# Mutating a nanobody against the anti-sigma F factor antagonist

The target was the anti-sigma F factor antagonist.

Target sequence: MVNYSLEHKNLYIEFMCSELDHHVANEIREEIDNLLSVNQVKNVVFNFENINFMDSSGIGVIIGRYKKISNEGGRVSVINISSRVKKIFDLSGLNKIIGIYDTYEEALSSL

Starting nanobody, numbered sequentially rather than by an antibody scheme: QVQLQESGGGLVQPGGSLRLSCAASGTLADIFALGWYRQAPGKERELVASITSLDVTDYAESVEGRFTISRDNVKNTLYLQMNSLKPEDTAMYYCRDEDEGSWGQGTQVTVSS

Structure prediction before any mutation:
């Protein structure tokens, strides 16, 4: 459900689903957690390019990984978020703890 | 890992009310996203209501105006107030820690005359 790359302890994740919701959340959560368990990861950048909708389960996927990364002193960022999904992000309060950027390069600069 | 336990289900007549509770073994305030789900026999588990740590709520269209999700961080409990119950609300109801994806055990709600 995700494509990924890892460079300099920065894990880049692209969601391959169009909706980050309760139908896919369990599988995505397990995929990301496995990547975090078998690699040395400091920071995570989520690419929301394909995401058109997110429910509370999708919010949970993001915040649960944020908690894991933040606990070890790292940061979580999001790129390519649509205006519709950004409204969900902002109304849920995630914008207060997760940086939103236009590009991967900008997200990396903030690290 | 936070453990969740639902209670408050039961048999109720159409038009009646029930209040479901979800007690957390850990600190409920540490969970950013919480939800109530339900599963009727032979159907997929569906989201009913959700609430964030900033008290932002959302509801399934089928229950909006009738159900109210709330939480009490002092009592360490998530609630679902269900009013104007209909037979189609009959289901097993589950609370969920959306951050970790863990479920409670469920509590049965049956709306029948």
């Amino acid at each position: 459900m995700v494509n990924y790359s890892l460079e300099h302890k920065n894990l880049y994740i692209e969601f391959m689903c169009s909706e980050l919701d309760h139908h896919v959340a369990n599988e995505i959560r397990e995929e990301i957690d496995n990547l975090l368990s078998v690699n040395q990861v400091k920071n995570v950048v989520f690419n929301f390019e394909n995401i058109n909708f997110m429910d509370s389960s999708g919010i949970g996927v993001i915040i649960g990984r944020y908690k894991k990364i933040s606990n070890e002193g790292g940061r979580v960022s999001v790129i390519n978020i649509s205006s519709r999904v950004k409204k969900i992000f902002d109304l849920s309060g995630l914008n207060k703890i997760i940086g939103i950027y236009d590009t991967y390069e900008e997200a990396l600069s903030s690290l | 890992q936070v453990q969740l336990q639902e209670s408050g289900g039961g048999l109720v007549q159409p038009g009646g009310s029930l209040r479901l509770s979800c007690a957390a073994s850990g600190t409920l305030a540490d969970i950013f996203a919480l939800g109530w789900y339900r599963q009727a026999p032979g159907k997929e588990r569906e989201l009913v209501a959700s609430i964030t740590s900033l008290d932002v709520t959302d509801y399934a269209e089928s229950v909006e105006g009738r159900f109210t999700i709330s939480r009490d961080n002092v009592k360490n409990t998530l609630y679902l107030q269900m009013n104007s119950l209909k037979p189609e609300d009959t289901a097993m109801y589950y609370c969920r820690d959306e951050d970790e994806g863990s479920w409670g055990q469920g509590t049965q709600v049956t709306v029948s005359s």

Every structure and every effect on binding described here was computed, and none was measured.

## 1. D30→Y + E98→L

In the binder's CDR1, D30 made a backbone hydrogen bond to target K67. In CDR3, E98 made one to target R29, and also rested against and hydrogen-bonded to target S57. Relative to the starting baseline, the pair was predicted to be neutral for binding, and it was not kept.

Both backbone bonds survived, as such bonds often do when side chains change. Target S57 lost its contacts with binder positions 98 and 37, while binder D58 gained hydrogen bonds to target S56, perhaps in compensation.

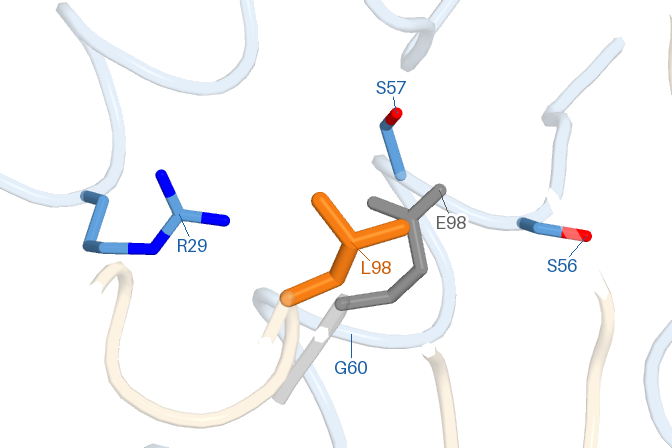
E98→L, with the old side chain in gray, the new one in orange, and target R29, S56, S57 and G60 in blue. Dashes in these pictures mark polar contacts in a single prediction; the discussion ignores those that don't recur across predictions.

## 2. E100→K

E100, in CDR3, only grazed target R29 and R65. With lysine in its place, contact with the target was expected to weaken, so the baseline stood.

The variant had no reliable pose to inspect. A positive charge beside two arginines may have replaced loose attraction with repulsion.

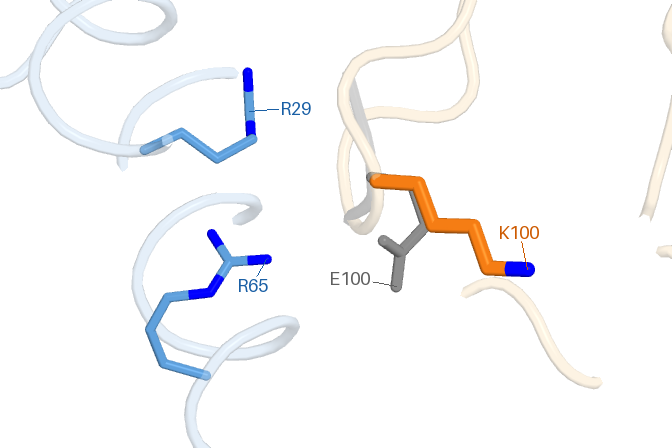
E100→K near target R29 and R65.

## 3. V56→K

V56, in CDR2, made marginal contact with target L91. The modeled complex suggested that V56→K tightened binding, and this variant became the baseline.

Lysine touched target L91 just as lightly, so the contacts did not explain the gain.

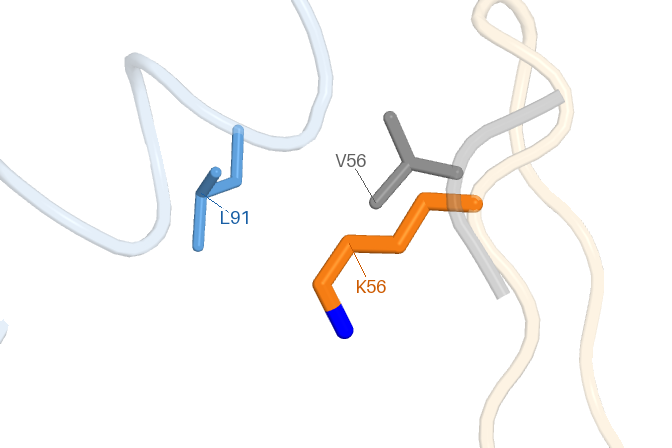
V56→K beside target L91.

## 4. I31→N

I31, in CDR1, lay just within reach of target K67. The prediction was that I31→N weakened binding greatly, and isoleucine stayed.

No dependable pose emerged. Since I31 hardly met the target, its hydrophobic side chain may instead have supported the shape of CDR1, a job that polar asparagine would do poorly.

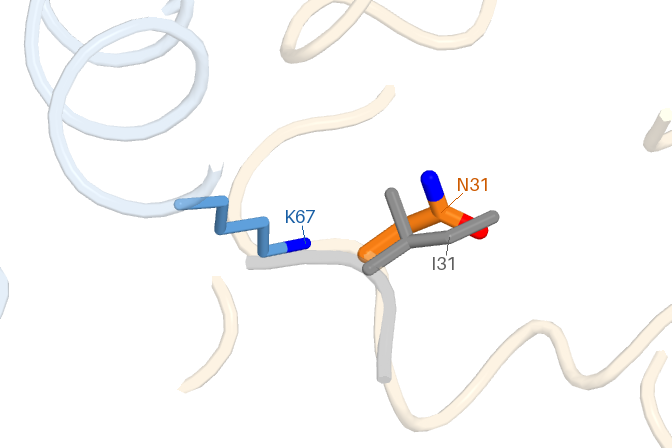
I31→N beside target K67.

## 5. D99→T

D99, in CDR3, lay against target I63, made a backbone hydrogen bond to target R65 and formed a salt bridge with target K67. Once threonine replaced it, the binder was predicted to bind far more loosely, and the mutation was dropped.

The variant could not be placed with confidence. Threonine is uncharged, so losing the salt bridge was a plausible cause.

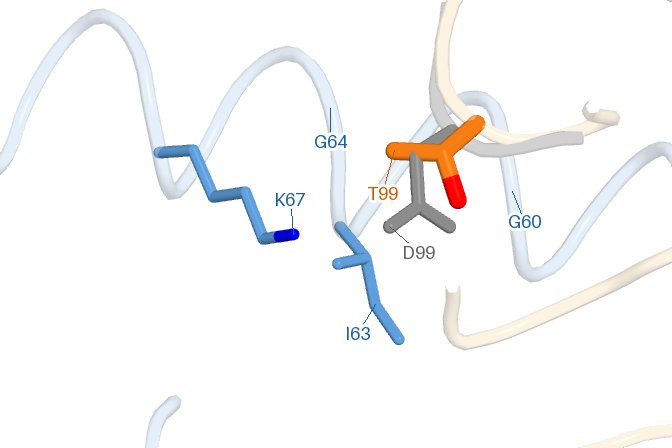
D99→T among target G60, I63, G64 and K67.

## 6. T52→V

T52, in CDR2, brushed target I59 and S92. Relative to the baseline, T52→V was computed to be beneficial for binding, and it was carried forward with K56.

Valine settled against target S56, I59 and S92, although binder F32 lost its packing with target G93, and binder L54 with target S92. Valine has nearly the shape of threonine, with a methyl in place of the hydroxyl. That probably suited the hydrophobic surface of target I59 without demanding extra room.

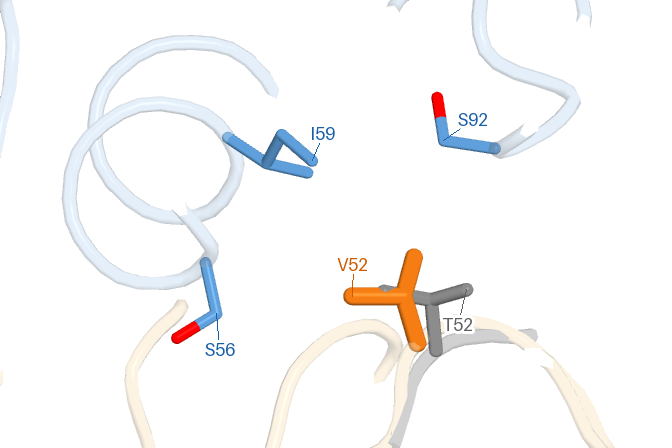
T52→V with target S56, I59 and S92.

## 7. F32→P + E100→D

F32, in CDR1, rested on target I59, I63 and L94, while binder E100 skimmed target R29 and R65. With both mutations applied, contact with the target was expected to weaken sharply, and neither was kept.

There was no trustworthy pose. Proline removes the aromatic ring and constrains the backbone, making it a likelier culprit than the charge-preserving aspartate, but the two were not tested separately.

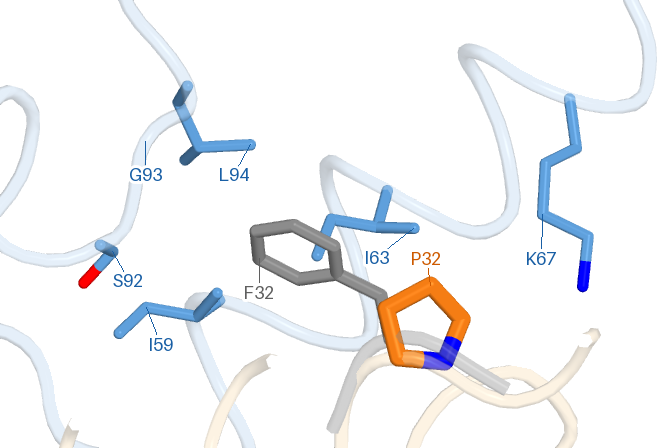
F32→P with target I59, I63, L94 and their neighbors.

## 8. F32→W + K56→W

Binder F32 covered target I59, I63 and L94, and in this baseline binder K56 leaned on target L91. The modeled complex suggested that the two tryptophans left binding about the same, so the baseline was retained.

W32 kept target I63 but exchanged I59 and L94 for G93 and I97. W56 spread over target I59, I88, L91 and S92, and binder E98 gained a salt bridge to target R29. Broader contact thus brought no predicted benefit, possibly because a gain at one position offset a loss at the other.

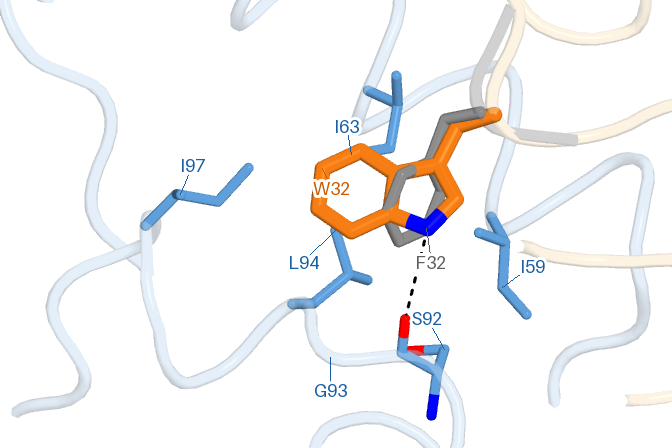
F32→W with target I59, I63, S92, G93, L94 and I97.

## 9. R96→Q

R96, in CDR3, hydrogen-bonded to target N26 but held its positive charge close to target R29. The prediction was that R96→Q left binding essentially unchanged, and the variant was not adopted.

Glutamine kept the bond to target N26 without the like charge. Binder S50 and E98 gained hydrogen bonds to target S56, while binder K56 lost its packing against target L91. Relieving the apparent repulsion seemed insufficient on its own.

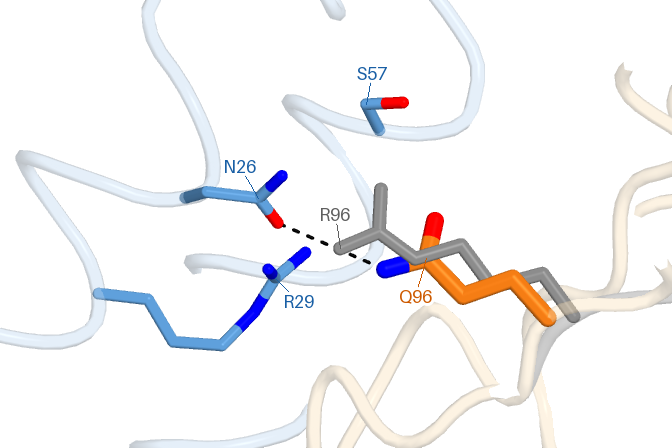
R96→Q near target N26, R29 and S57.

## 10. A33→F

A33, in CDR1, lightly touched target S56, I59 and G60. Once it became phenylalanine, the binder was expected to hold the target much more loosely, so alanine stayed.

No convincing pose was found. The ring was probably too large for the space facing this target helix. Light contact need not mean that there is a cavity to fill.

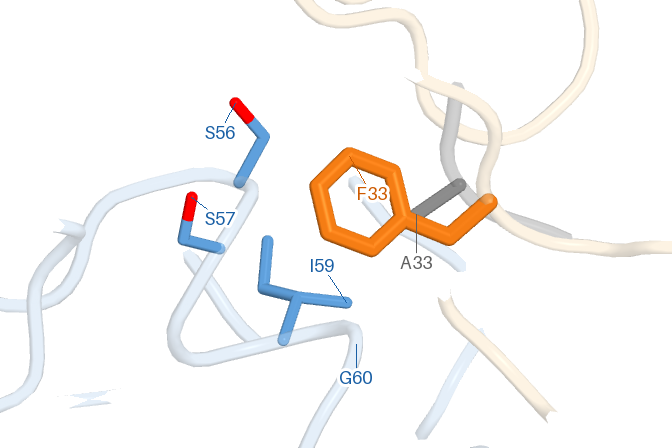
A33→F facing target S56, S57, I59 and G60.

## 11. S53→G + R96→Q

S53, in CDR2, scarcely reached target S92, while binder R96 still bonded to target N26 near the like charge of R29. Relative to the baseline, the pair was predicted to be strongly beneficial for binding. Both mutations joined V52 and K56 in the new baseline.

G53 had no stable target contact, and Q96 kept the bond to target N26. Binder E98 now hydrogen-bonded to target S56 and the backbone of S57, while the earlier bonds from binder E98 and Y37 to S57 disappeared.

Because R96→Q alone had been neutral, the gain appeared to need S53→G, either by itself or together with glutamine. Glycine may have let CDR2 adopt a more favorable backbone shape, though the contacts did not establish this.

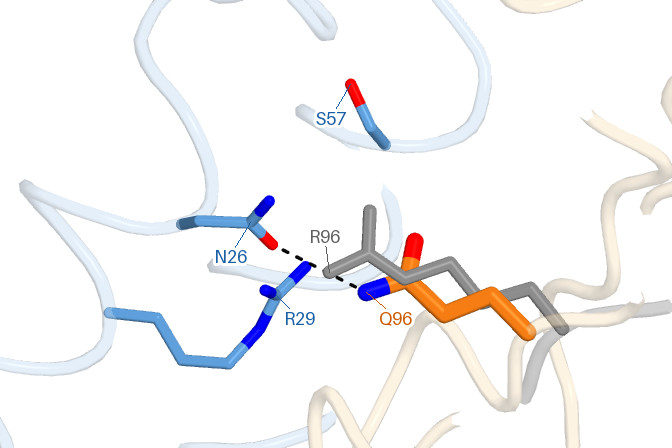
R96→Q, one mutation of the pair, with target N26, R29 and S57.

## 12. D99→S

Binder D99 still engaged target I63, R65 and K67. With serine substituted, contact with the target was expected to weaken greatly, and aspartate was retained.

S99 preserved the backbone bond to target R65 but lost both the packing against I63 and the salt bridge to K67. Binder Y37 and E98 also reverted to their earlier bonds with target S57, and E98 let go of its backbone. As with threonine, the missing negative charge was a likely cause.

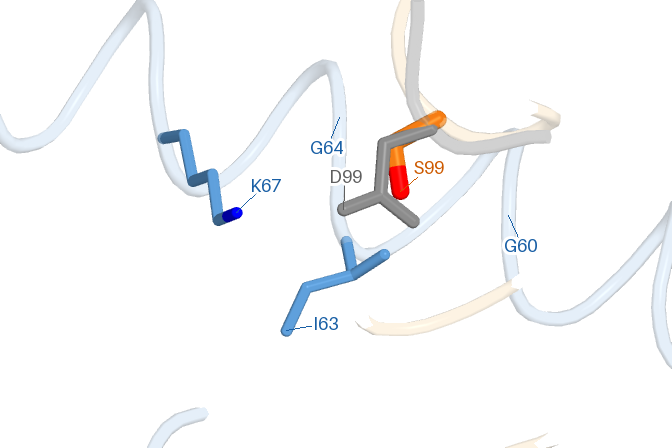
D99→S among target G60, I63, G64 and K67.

## 13. F32→I

The ring of binder F32 now lay across target I59 and I63. The modeled complex suggested that F32→I loosened binding considerably, and it was set aside.

Isoleucine packed only against target I63. Binder V52 lost its packing with target S92, and the bonds around target S57 reverted again. Hydrophobicity alone was apparently not enough: a shorter, branched side chain seemed unable to span the patch as a flat ring did.

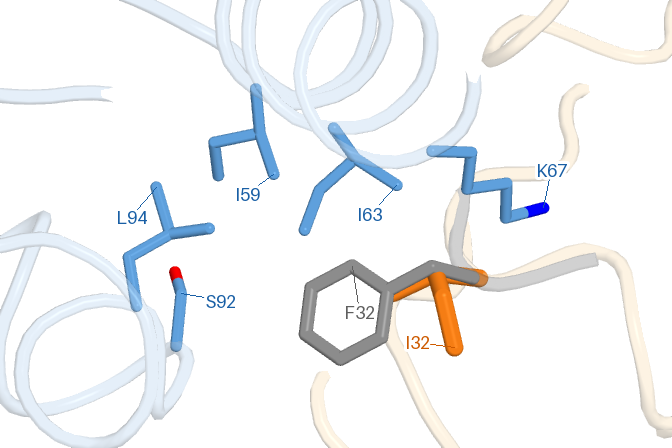
F32→I with target I59, I63, K67, S92 and L94.

## 14. E100→R

Binder E100 remained at the fringe of target R29 and R65. The prediction was that E100→R weakened binding severely, so the baseline held.

Arginine touched the same residues just as faintly. Binder V52 lost its packing with target S92, and the bonds around target S57 returned to their earlier pattern. Both positive replacements at position 100 had now fared poorly, consistent with repulsion, which can act without close contact.

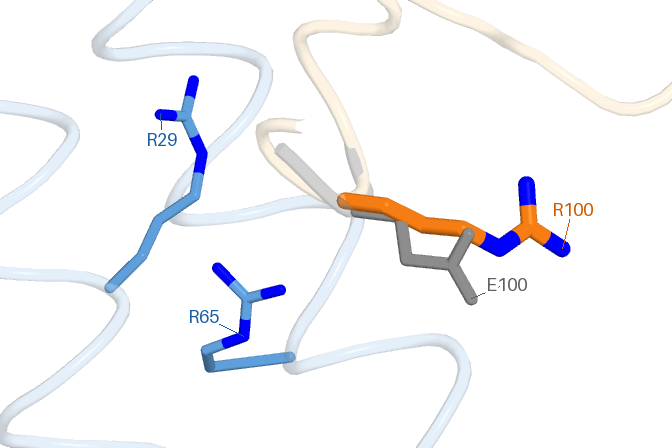
E100→R near target R29 and R65.

## 15. E98→Y + G101→D

Binder E98 nestled against target S56 and S57, hydrogen-bonding to both, and made a backbone bond to target R29. G101, also in CDR3, just grazed that arginine. Once both were mutated, the binder was predicted to bind far more loosely, and the pair was discarded.

The pose was too uncertain to read. Tyrosine may have fitted badly against the serines, or aspartate may have strained a loop that relied on glycine, but the effects could not be separated.

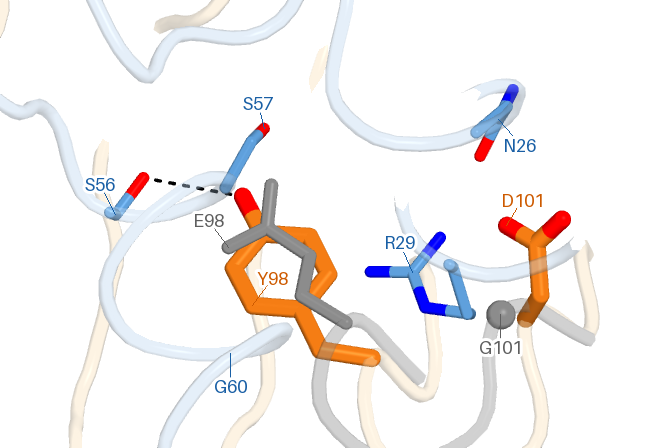
E98→Y + G101→D with target N26, R29, S56, S57 and G60.

## 16. K56→Y + G101→E

Binder K56 and G101 made only glancing contact with target L91 and R29, respectively. Relative to the baseline, this pair was computed to be detrimental to binding, and it was not kept.

Y56 packed against target I88, L91 and S92, and E101 formed a salt bridge with target R29. Binder F32 and L47 gained packing too. However, binder Q96 lost its hydrogen bond to target N26, E98 its bond to the target S57 backbone, and D99 its bond to target R65. These CDR3 losses may have outweighed the additions.

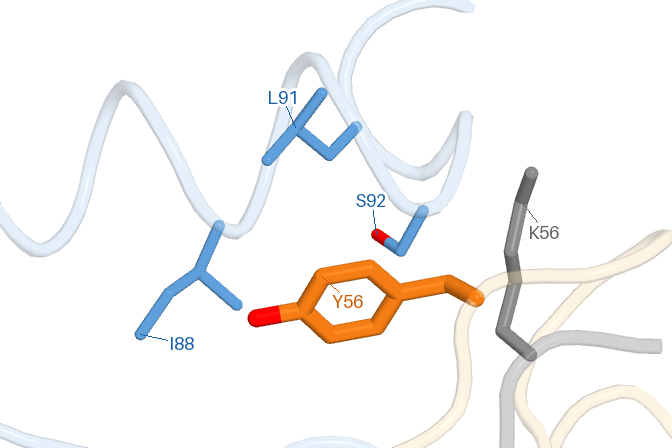
K56→Y beside target I88, L91 and S92.

## 17. D99→N + G101→E

Binder D99 contacted target I63 and R65 and paired its charge with K67, while binder G101 skirted target R29. With both mutations applied, contact with the target was expected to weaken sharply, leaving the baseline in place.

No reliable pose resulted. Asparagine resembles aspartate in shape but lacks its charge, so the outcome agreed with the other replacements at position 99, although E101 could also have contributed.

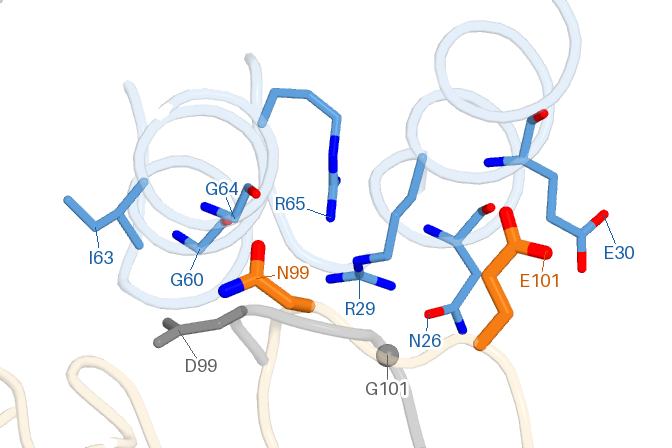
D99→N + G101→E laid onto the baseline's pose, with target residues including N26, R29, I63 and R65.

## 18. G101→F

Binder G101, having no side chain, hardly met target R29. The modeled complex suggested that G101→F loosened binding greatly, and glycine stayed.

The ring lay against target N26 and R29, but the hydrogen bonds to those residues from binder Q96 and E98 were lost, and the bonds around target S57 reverted. The added bulk probably displaced neighboring CDR3 residues from their partners.

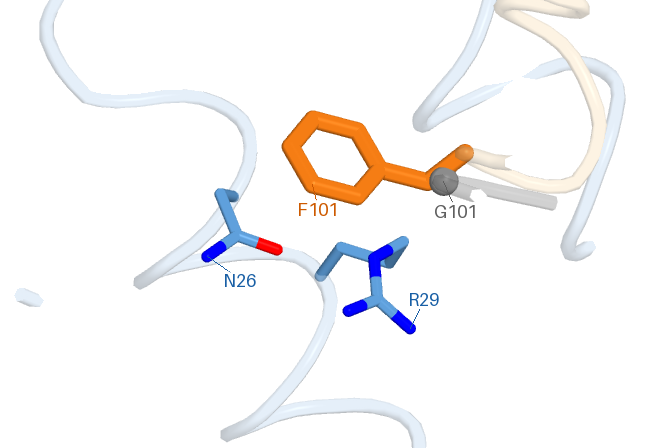
G101→F beside target N26 and R29.

## The final design and what the target favored

The best design was variant 11, carrying T52→V + S53→G + V56→K + R96→Q. It had a confidently modeled interface and was predicted to bind far better than the starting nanobody.

Final sequence: QVQLQESGGGLVQPGGSLRLSCAASGTLADIFALGWYRQAPGKERELVASIVGLDKTDYAESVEGRFTISRDNVKNTLYLQMNSLKPEDTAMYYCQDEDEGSWGQGTQVTVSS

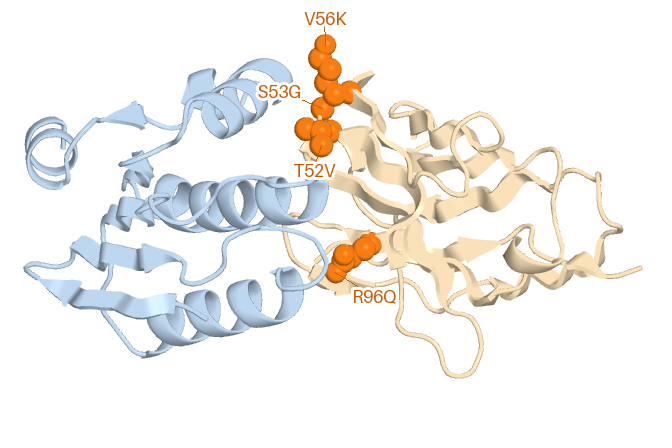
The final complex, with the target in pale blue, the binder in pale orange and the side chains that differ from the start as orange spheres.

In the predictions, CDR3 carried the polar part of the interface. They favored aspartate at binder position 99, paired with target K67, and every variant with an uncharged residue there fared much worse. Binder Q96 bonded to target N26, and E98 to target R29, S56 and S57, although leucine at 98 was tolerated in an early pair. Near the target's arginines, glutamate at binder position 100 was preferred to a positive charge.

For the hydrophobic part, the predictions favored an aromatic ring at binder position 32, over target I59 and I63, and a compact nonpolar valine at 52. Framework Y37 and L47 rested on target H22. Lysine at binder position 56 and glycine at 53, the latter alongside Q96, were also favored, for reasons the contacts left open.

The changes to avoid, by these predictions, were neutralizing binder D99, reversing the charge of E100, removing the ring of F32, putting polar asparagine at 31, and adding bulk at A33 or G101. Extra contacts did not pay when they came at the expense of the hydrogen bonds linking CDR3 to target N26, R29 or R65.